# Fitting a Minibinder to an Apibacter LysM Protein

A tryptophan stood out at this site, its broad ring surrounded by leucines, asparagines and positively charged side chains. It belonged to our target, a LysM peptidoglycan-binding domain-containing protein from Apibacter.

The target sequence, possibly a single domain: MLTYRVQKGDTLETVANRLGLTIFELRNYHNLHCELWQLIGRELTPKINYILYELREKKAEKKEMPKWPPC

The starting minibinder, 77 residues long: SSSAEAEALERRLEELLKLASLDEQRERIRVLRILLARFKRQRGRMPPSVQEDIVDSIREQVDDLAADIEATRAAAQ

Predicted structure:
């Protein structure tokens, strides 16, 4: 479980894109693990200072080429 | 009341589950049902205004999910 610190001007869309997640994945994971006071509804509100997330590490990550770094 | 709305949202999610056609939609329903169960278990430990905020957040997500399910069904015609 990782923690993203919300920055001024962030939206669910911008954070999801930065983390390589859909808005659905980001919000669902956060809402399942956060305190109920920190639930994210339709959009981020000023009360939300952190988003809890997990990277997509299963299938999407393991397609890396074994030959880099080329050194 | 917040408690009455939470019960109504649970019933609404049961109906939406019958209409959902995509695995993503069913997963969204599952998550929201878990959140409502947590709310019902913990609501006595929070002020009424906090209870209302939590239920409002869940209702927003149920509303968006219902719209998505309806749009998916309309596109299948």
């Amino acid at each position: 479980m990782l923690t993203y610190r919300v920055q001024k001007g962030d939206t669910l869309e911008t954070v999801a894109n930065r983390l390589g997640l859909t808005i659905f994945e980001l919000r669902n994971y956060h809402n399942l693990h956060c305190e109920l006071w920190q639930l994210i509804g339709r959009e981020l509100t000023p009360k939300i200072n952190y988003i809890l997330y997990e990277l997509r590490e299963k299938k999407a990550e393991k397609k890396e080429m074994p030959k880099w770094p080329p050194c | 009341s917040s408690s009455a709305e939470a019960e109504a949202l649970e019933r609404r999610l049961e109906e939406l589950l019958k209409l959902a056609s995509l695995d993503e939609q069913r997963e969204r329903i599952r998550v929201l049902r878990i959140l409502l169960a947590r709310f019902k278990r913990q609501r006595g430990r929070m002020p009424p205004s906090v209870q209302e905020d939590i239920v409002d957040s869940i209702r927003e997500q149920v509303d968006d999910l219902a719209a998505d399910i309806e749009a998916t069904r309309a596109a299948a015609q």

The binder faced the target with its second and third helices. In each round, a script mutated the running best. Every structure and binding effect here was predicted by computer, and none was measured.

## Round 1: I54→T

We began with I54→T in helix 3, and predicted binding was much stronger. Isoleucine had rested against target L36, and so did the smaller, more polar threonine, so the contacts did not explain the gain. This became the running best.

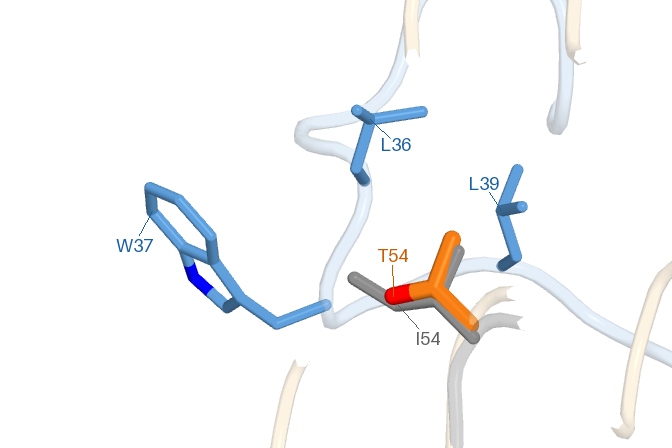
I54→T, with the old side chain gray, the new one orange, and target L36, W37 and L39 blue. Dashes in these pictures mark polar contacts in a single prediction; the description keeps to bonds found in a majority of the models.

## Round 2: L35→I/E60→N

L35→I/E60→N brought a large predicted loss and was dropped. In helix 2, isoleucine kept leucine's contacts with target N31 and L39 but missed L32. In helix 3, glutamate had touched target R42 and hydrogen-bonded to its backbone, whereas asparagine found no lasting partner. Either mutation could have been responsible.

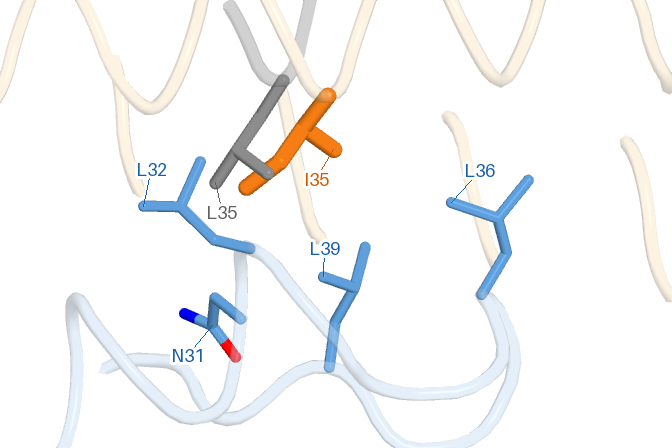
L35→I beside target N31, L32, L36 and L39.

## Round 3: Q61→N

Q61→N left predicted binding about the same. The shorter amide kept helix 3's hydrogen bond to the backbone of target I40 and added one to target R27, but no longer touched G41. Perhaps these changes balanced out. The running best kept Q61.

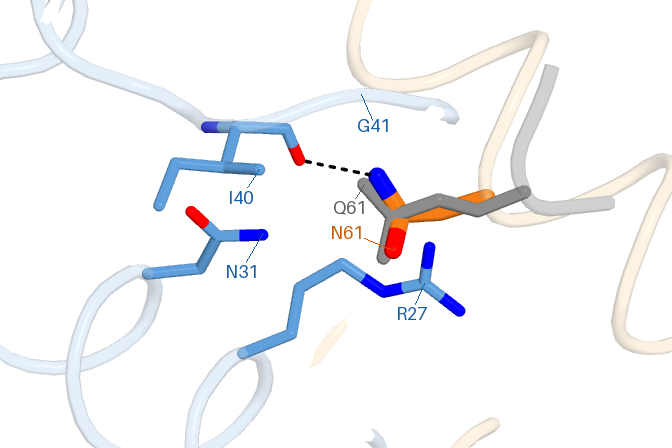
Q61→N among target R27, N31, I40 and G41.

## Round 4: R28→K/R38→P

R28→K/R38→P, both in helix 2, was predicted to destabilize the complex greatly. Lysine still lay against target F24. Proline, however, lost arginine's contact with target L36 and its hydrogen bond to the C34 backbone, and the binder sat differently. Proline may have distorted the helix, though it was not tested alone. Neither mutation was kept.

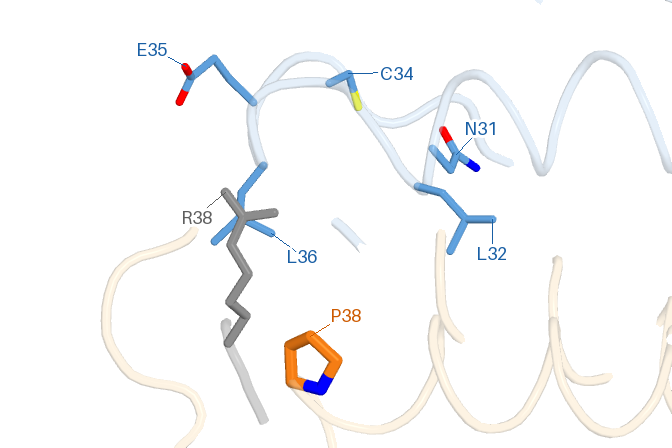
R38→P near target C34, E35 and L36.

## Round 5: L35→E/E60→N

With L35→E/E60→N, the design was far less likely to bind, by the model. Binder E35 hydrogen-bonded to target N31 but gave up L32, while binder N60 touched target R42 without the backbone bond. This second discarded pair containing E60→N cast suspicion on that mutation without isolating it.

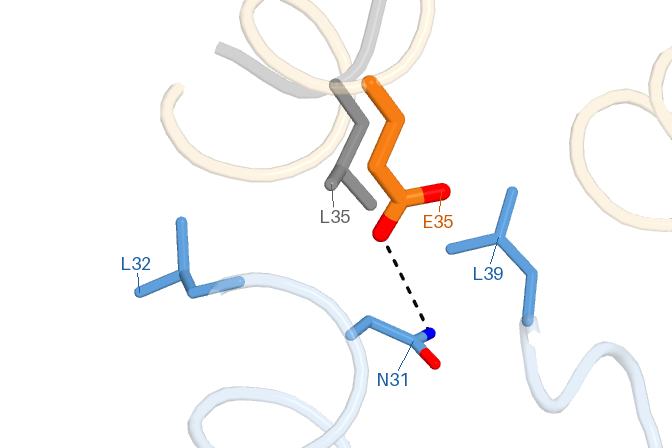
L35→E facing target N31, L32 and L39.

## Round 6: R38→W/I58→V

R38→W/I58→V was expected to hurt badly. It put a bulky ring where arginine had met target C34 and L36, and shortened the helix 3 side chain that had touched target L39. The model could not place this binder reliably, leaving no new contacts to interpret. The running best stood.

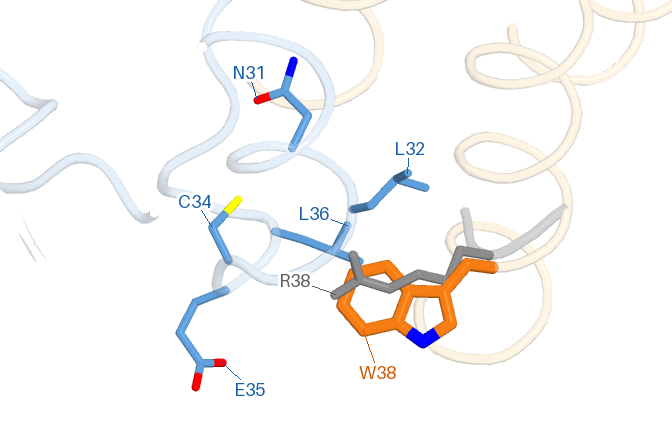
R38→W with target N31, C34 and L36.

## Round 7: R28→K/R38→K/E60→W/D63→N

Predicted binding was much weaker after R28→K/R38→K/E60→W/D63→N. Binder K28 sat near the like charge of target R27, and binder K38 lacked the bond to target C34. Around target R42, tryptophan lost the backbone bond, N63 made no stable contact, and binder D64 lost its salt bridge. With several plausible causes, none could be singled out, and all four mutations were dropped.

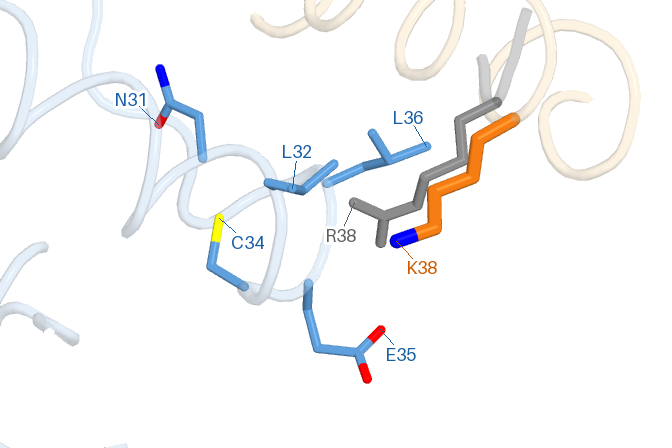
R38→K alongside target C34, E35 and L36.

## Round 8: E60→R

E60→R alone produced a large predicted loss and was discarded. No reliable arrangement of the complex emerged. Glutamate had accepted a hydrogen bond from the backbone of target R42, and an arginine side chain would be ill suited to that job, while probably also repelling R42.

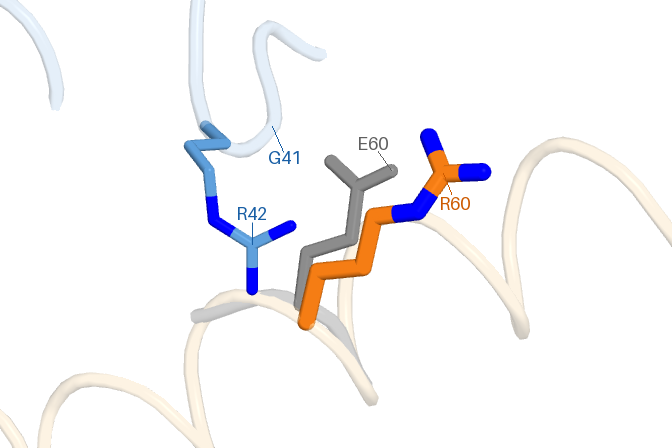
E60→R near target G41 and R42, with the variant overlaid on the earlier design's pose.

## Round 9: R38→Y

R38→Y made binding far less likely, by the model. Tyrosine retained target L36 and reached target C71, but lost the bond to the C34 backbone. The missing bond need not have been the cause, since a rigid ring may simply have fitted poorly here. The running best was unchanged.

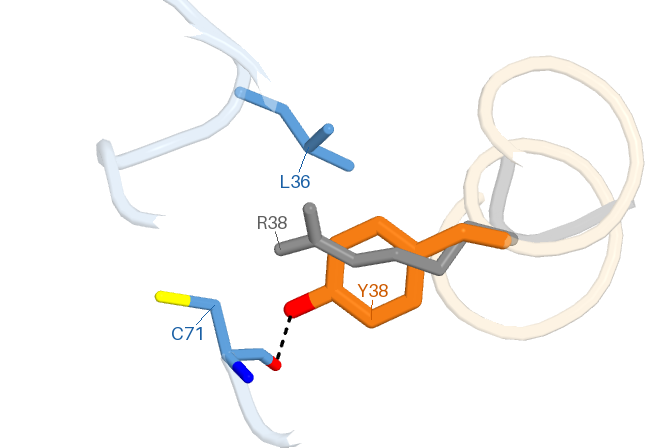
R38→Y with target L36 and C71, the old binder overlaid on the new pose.

## Round 10: L35→N/R38→A

L35→N/R38→A gave a predicted gain and was carried forward. Asparagine let go of target L32, stayed against L39 and hydrogen-bonded to the N31 backbone. Alanine still touched target L36, while binder E24 and E27 picked up target F24. So arginine's bond to target C34 was dispensable, at least in this pairing. The new backbone bond may have compensated, but the two mutations could not be credited separately.

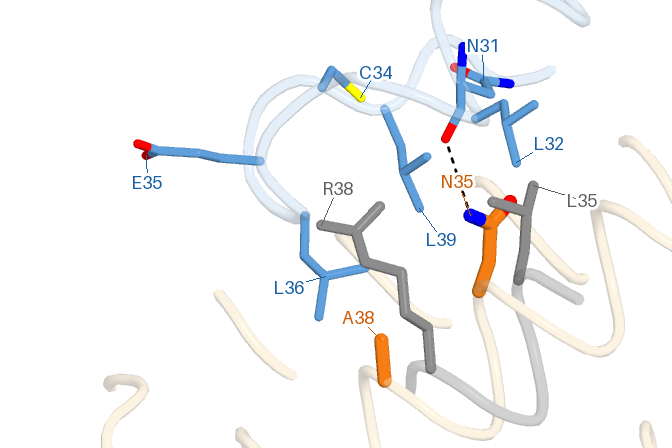
L35→N/R38→A opposite target N31, L32, C34, L36 and L39.

## Round 11: Q42→E/V50→Q/D56→V/D63→E

Q42→E/V50→Q/D56→V/D63→E was predicted to stabilize the complex and became the running best. Binder position 42, in helix 2, stayed against target L36. In helix 3, two longer side chains reached partners previously only grazed: Q50 met target W37, and E63 formed a salt bridge with target R42. Position 56 had no lasting contact either way.

Elsewhere, binder E27 hydrogen-bonded to target N28, binder T54 to the backbone of target L36, and binder M46 touched that same leucine. Added reach plausibly helped, though the gain belonged to the whole set.

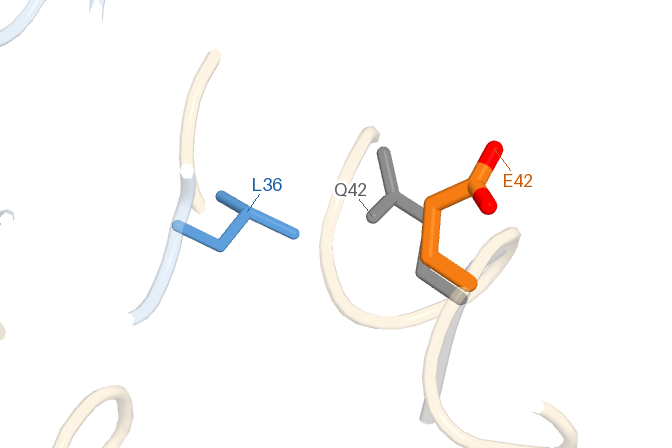
Q42→E next to target L36.

## Round 12: N35→T/D64→Q

For N35→T/D64→Q, the predicted loss was large. Asparagine had bonded to the backbone of target N31, and aspartate had paired with target R42. Threonine has less reach and glutamine has no charge, but the binder's placement was too uncertain to confirm either explanation. Both were rejected.

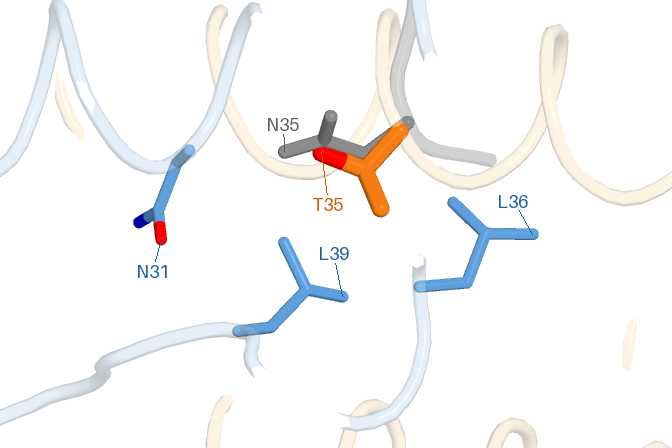
N35→T with target N31, L36 and L39.

## Round 13: E24→Q/E27→D/E42→F/D53→F

E24→Q/E27→D/E42→F/D53→F left predicted binding much weaker and went no further. Binder Q24 still met target F24, but the shorter D27 lost both that ring and the bond to target N28. Binder F42 only brushed target L36. In helix 3, F53 gained target W37 but lost a hydrogen bond to target K47. The added aromatic contact apparently could not offset the rest.

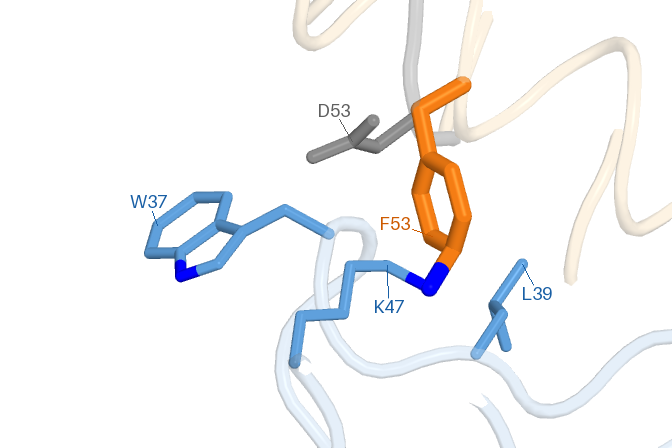
D53→F beside target W37, L39 and K47.

## Round 14: E27→T/V31→K

E27→T/V31→K, in helix 2, was expected to hurt greatly and was set aside. Threonine lost target F24 and N28. Valine had nestled against target N31 and L32, whereas lysine merely skimmed N28. Binder E24 and R28 also lost target F24, suggesting that this end of the interface had loosened.

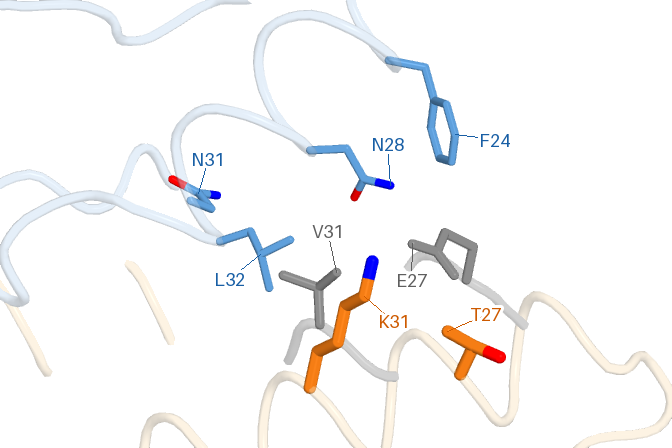
E27→T/V31→K facing target F24, N28, N31 and L32.

## Round 15: E24→K/I34→R/M46→H/E63→H

A large predicted loss followed E24→K/I34→R/M46→H/E63→H. Lysine left target F24, arginine hardly reached target L32, and H63 lost the salt bridge to target R42. In the binder's loop, H46 traded target L36 for W37, forming a hydrogen bond there. Poorer nonpolar contact and charge pairing may both have mattered. Nothing was kept.

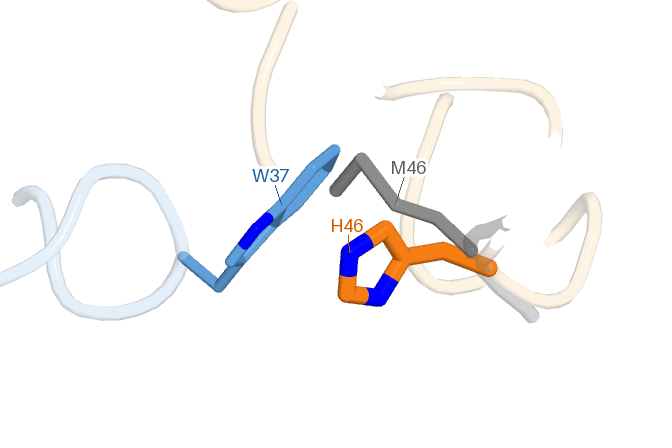
M46→H by target W37, with the old binder superimposed on the new pose.

## Round 16: E42→Q

E42→Q made essentially no difference to predicted binding. Both side chains leaned on target L36, suggesting that charge mattered little here and that Q42→E had contributed little in round 11. The running best retained E42.

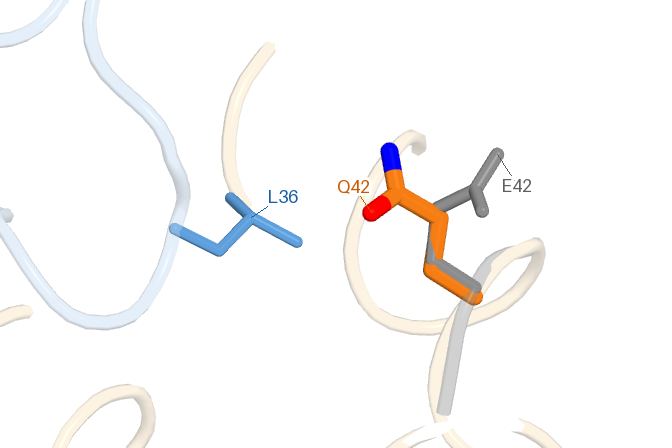
E42→Q beside target L36.

## Round 17: E24→R/R28→Y

E24→R/R28→Y was predicted to destabilize the complex severely. Both new side chains still met target F24, and tyrosine replaced a like-charge encounter with target R27 by a hydrogen bond. That looked attractive, although binder E27 lost its bond to target N28. The contacts did not readily explain so large a loss, and the pair was dropped.

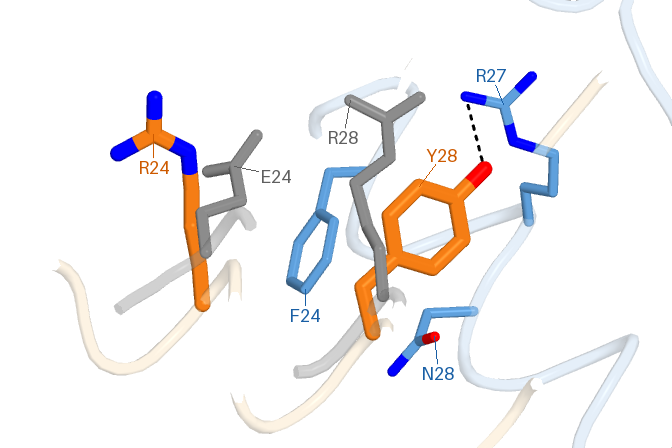
E24→R/R28→Y near target F24, R27 and N28.

## Round 18: E27→T/T54→S

With E27→T/T54→S, predicted binding was far weaker. Binder T27 touched target F24 without bonding to N28, and binder S54 touched target L36 without bonding to its backbone. Binder A38 and E42 also left that leucine as others moved in, suggesting a shifted fit. Neither mutation was adopted.

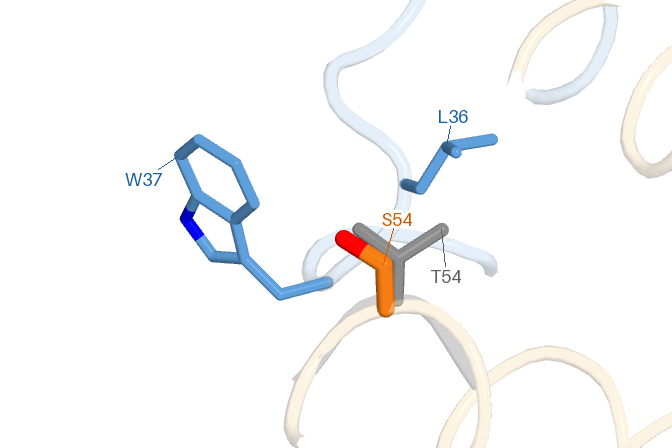
T54→S with target L36 and W37, the old binder superimposed on the new pose.

## What the predictions favored

The overall best came from round 11. It carried L35→N/R38→A/Q42→E/V50→Q/I54→T/D56→V/D63→E, and its predicted binding was much stronger than at the start, with a confidently modelled interface.

Its sequence: SSSAEAEALERRLEELLKLASLDEQRERIRVLRINLAAFKRERGRMPPSQQEDTVVSIREQVEDLAADIEATRAAAQ

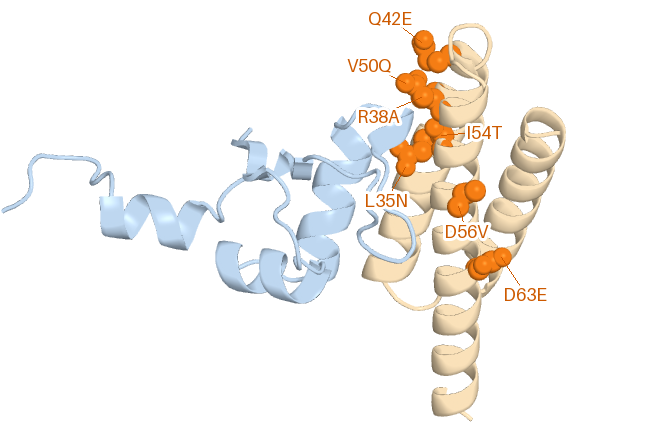
The final complex, with the target pale blue, the binder pale orange, and side chains that differ from the start as orange spheres.

So what did this target want? At the center, the predictions favored compact polar side chains able to bond to its backbone: binder T54, the only isolated gain, and N35, paired with a small A38. Around them, nonpolar V31, I34, M46 and I58 covered target L32, L36 and L39, while binder Q50 met the tryptophan.

At one end, they favored acidic E60, E63 and D64 around target R42. At the other, binder E24, E27 and R28 lay against target F24, with glutamate at 27 also reaching target N28. Binder position 61 tolerated either amide, and position 42 either glutamate or glutamine.

The clearest things to avoid, by the model, were arginine at binder position 60 and tyrosine at 38. With less certainty, because the mutations came in groups, the predictions also argued against proline or tryptophan at 38, shorter side chains at 27, positive charges at 24, 31 or 34, and removing the acids that faced target R42.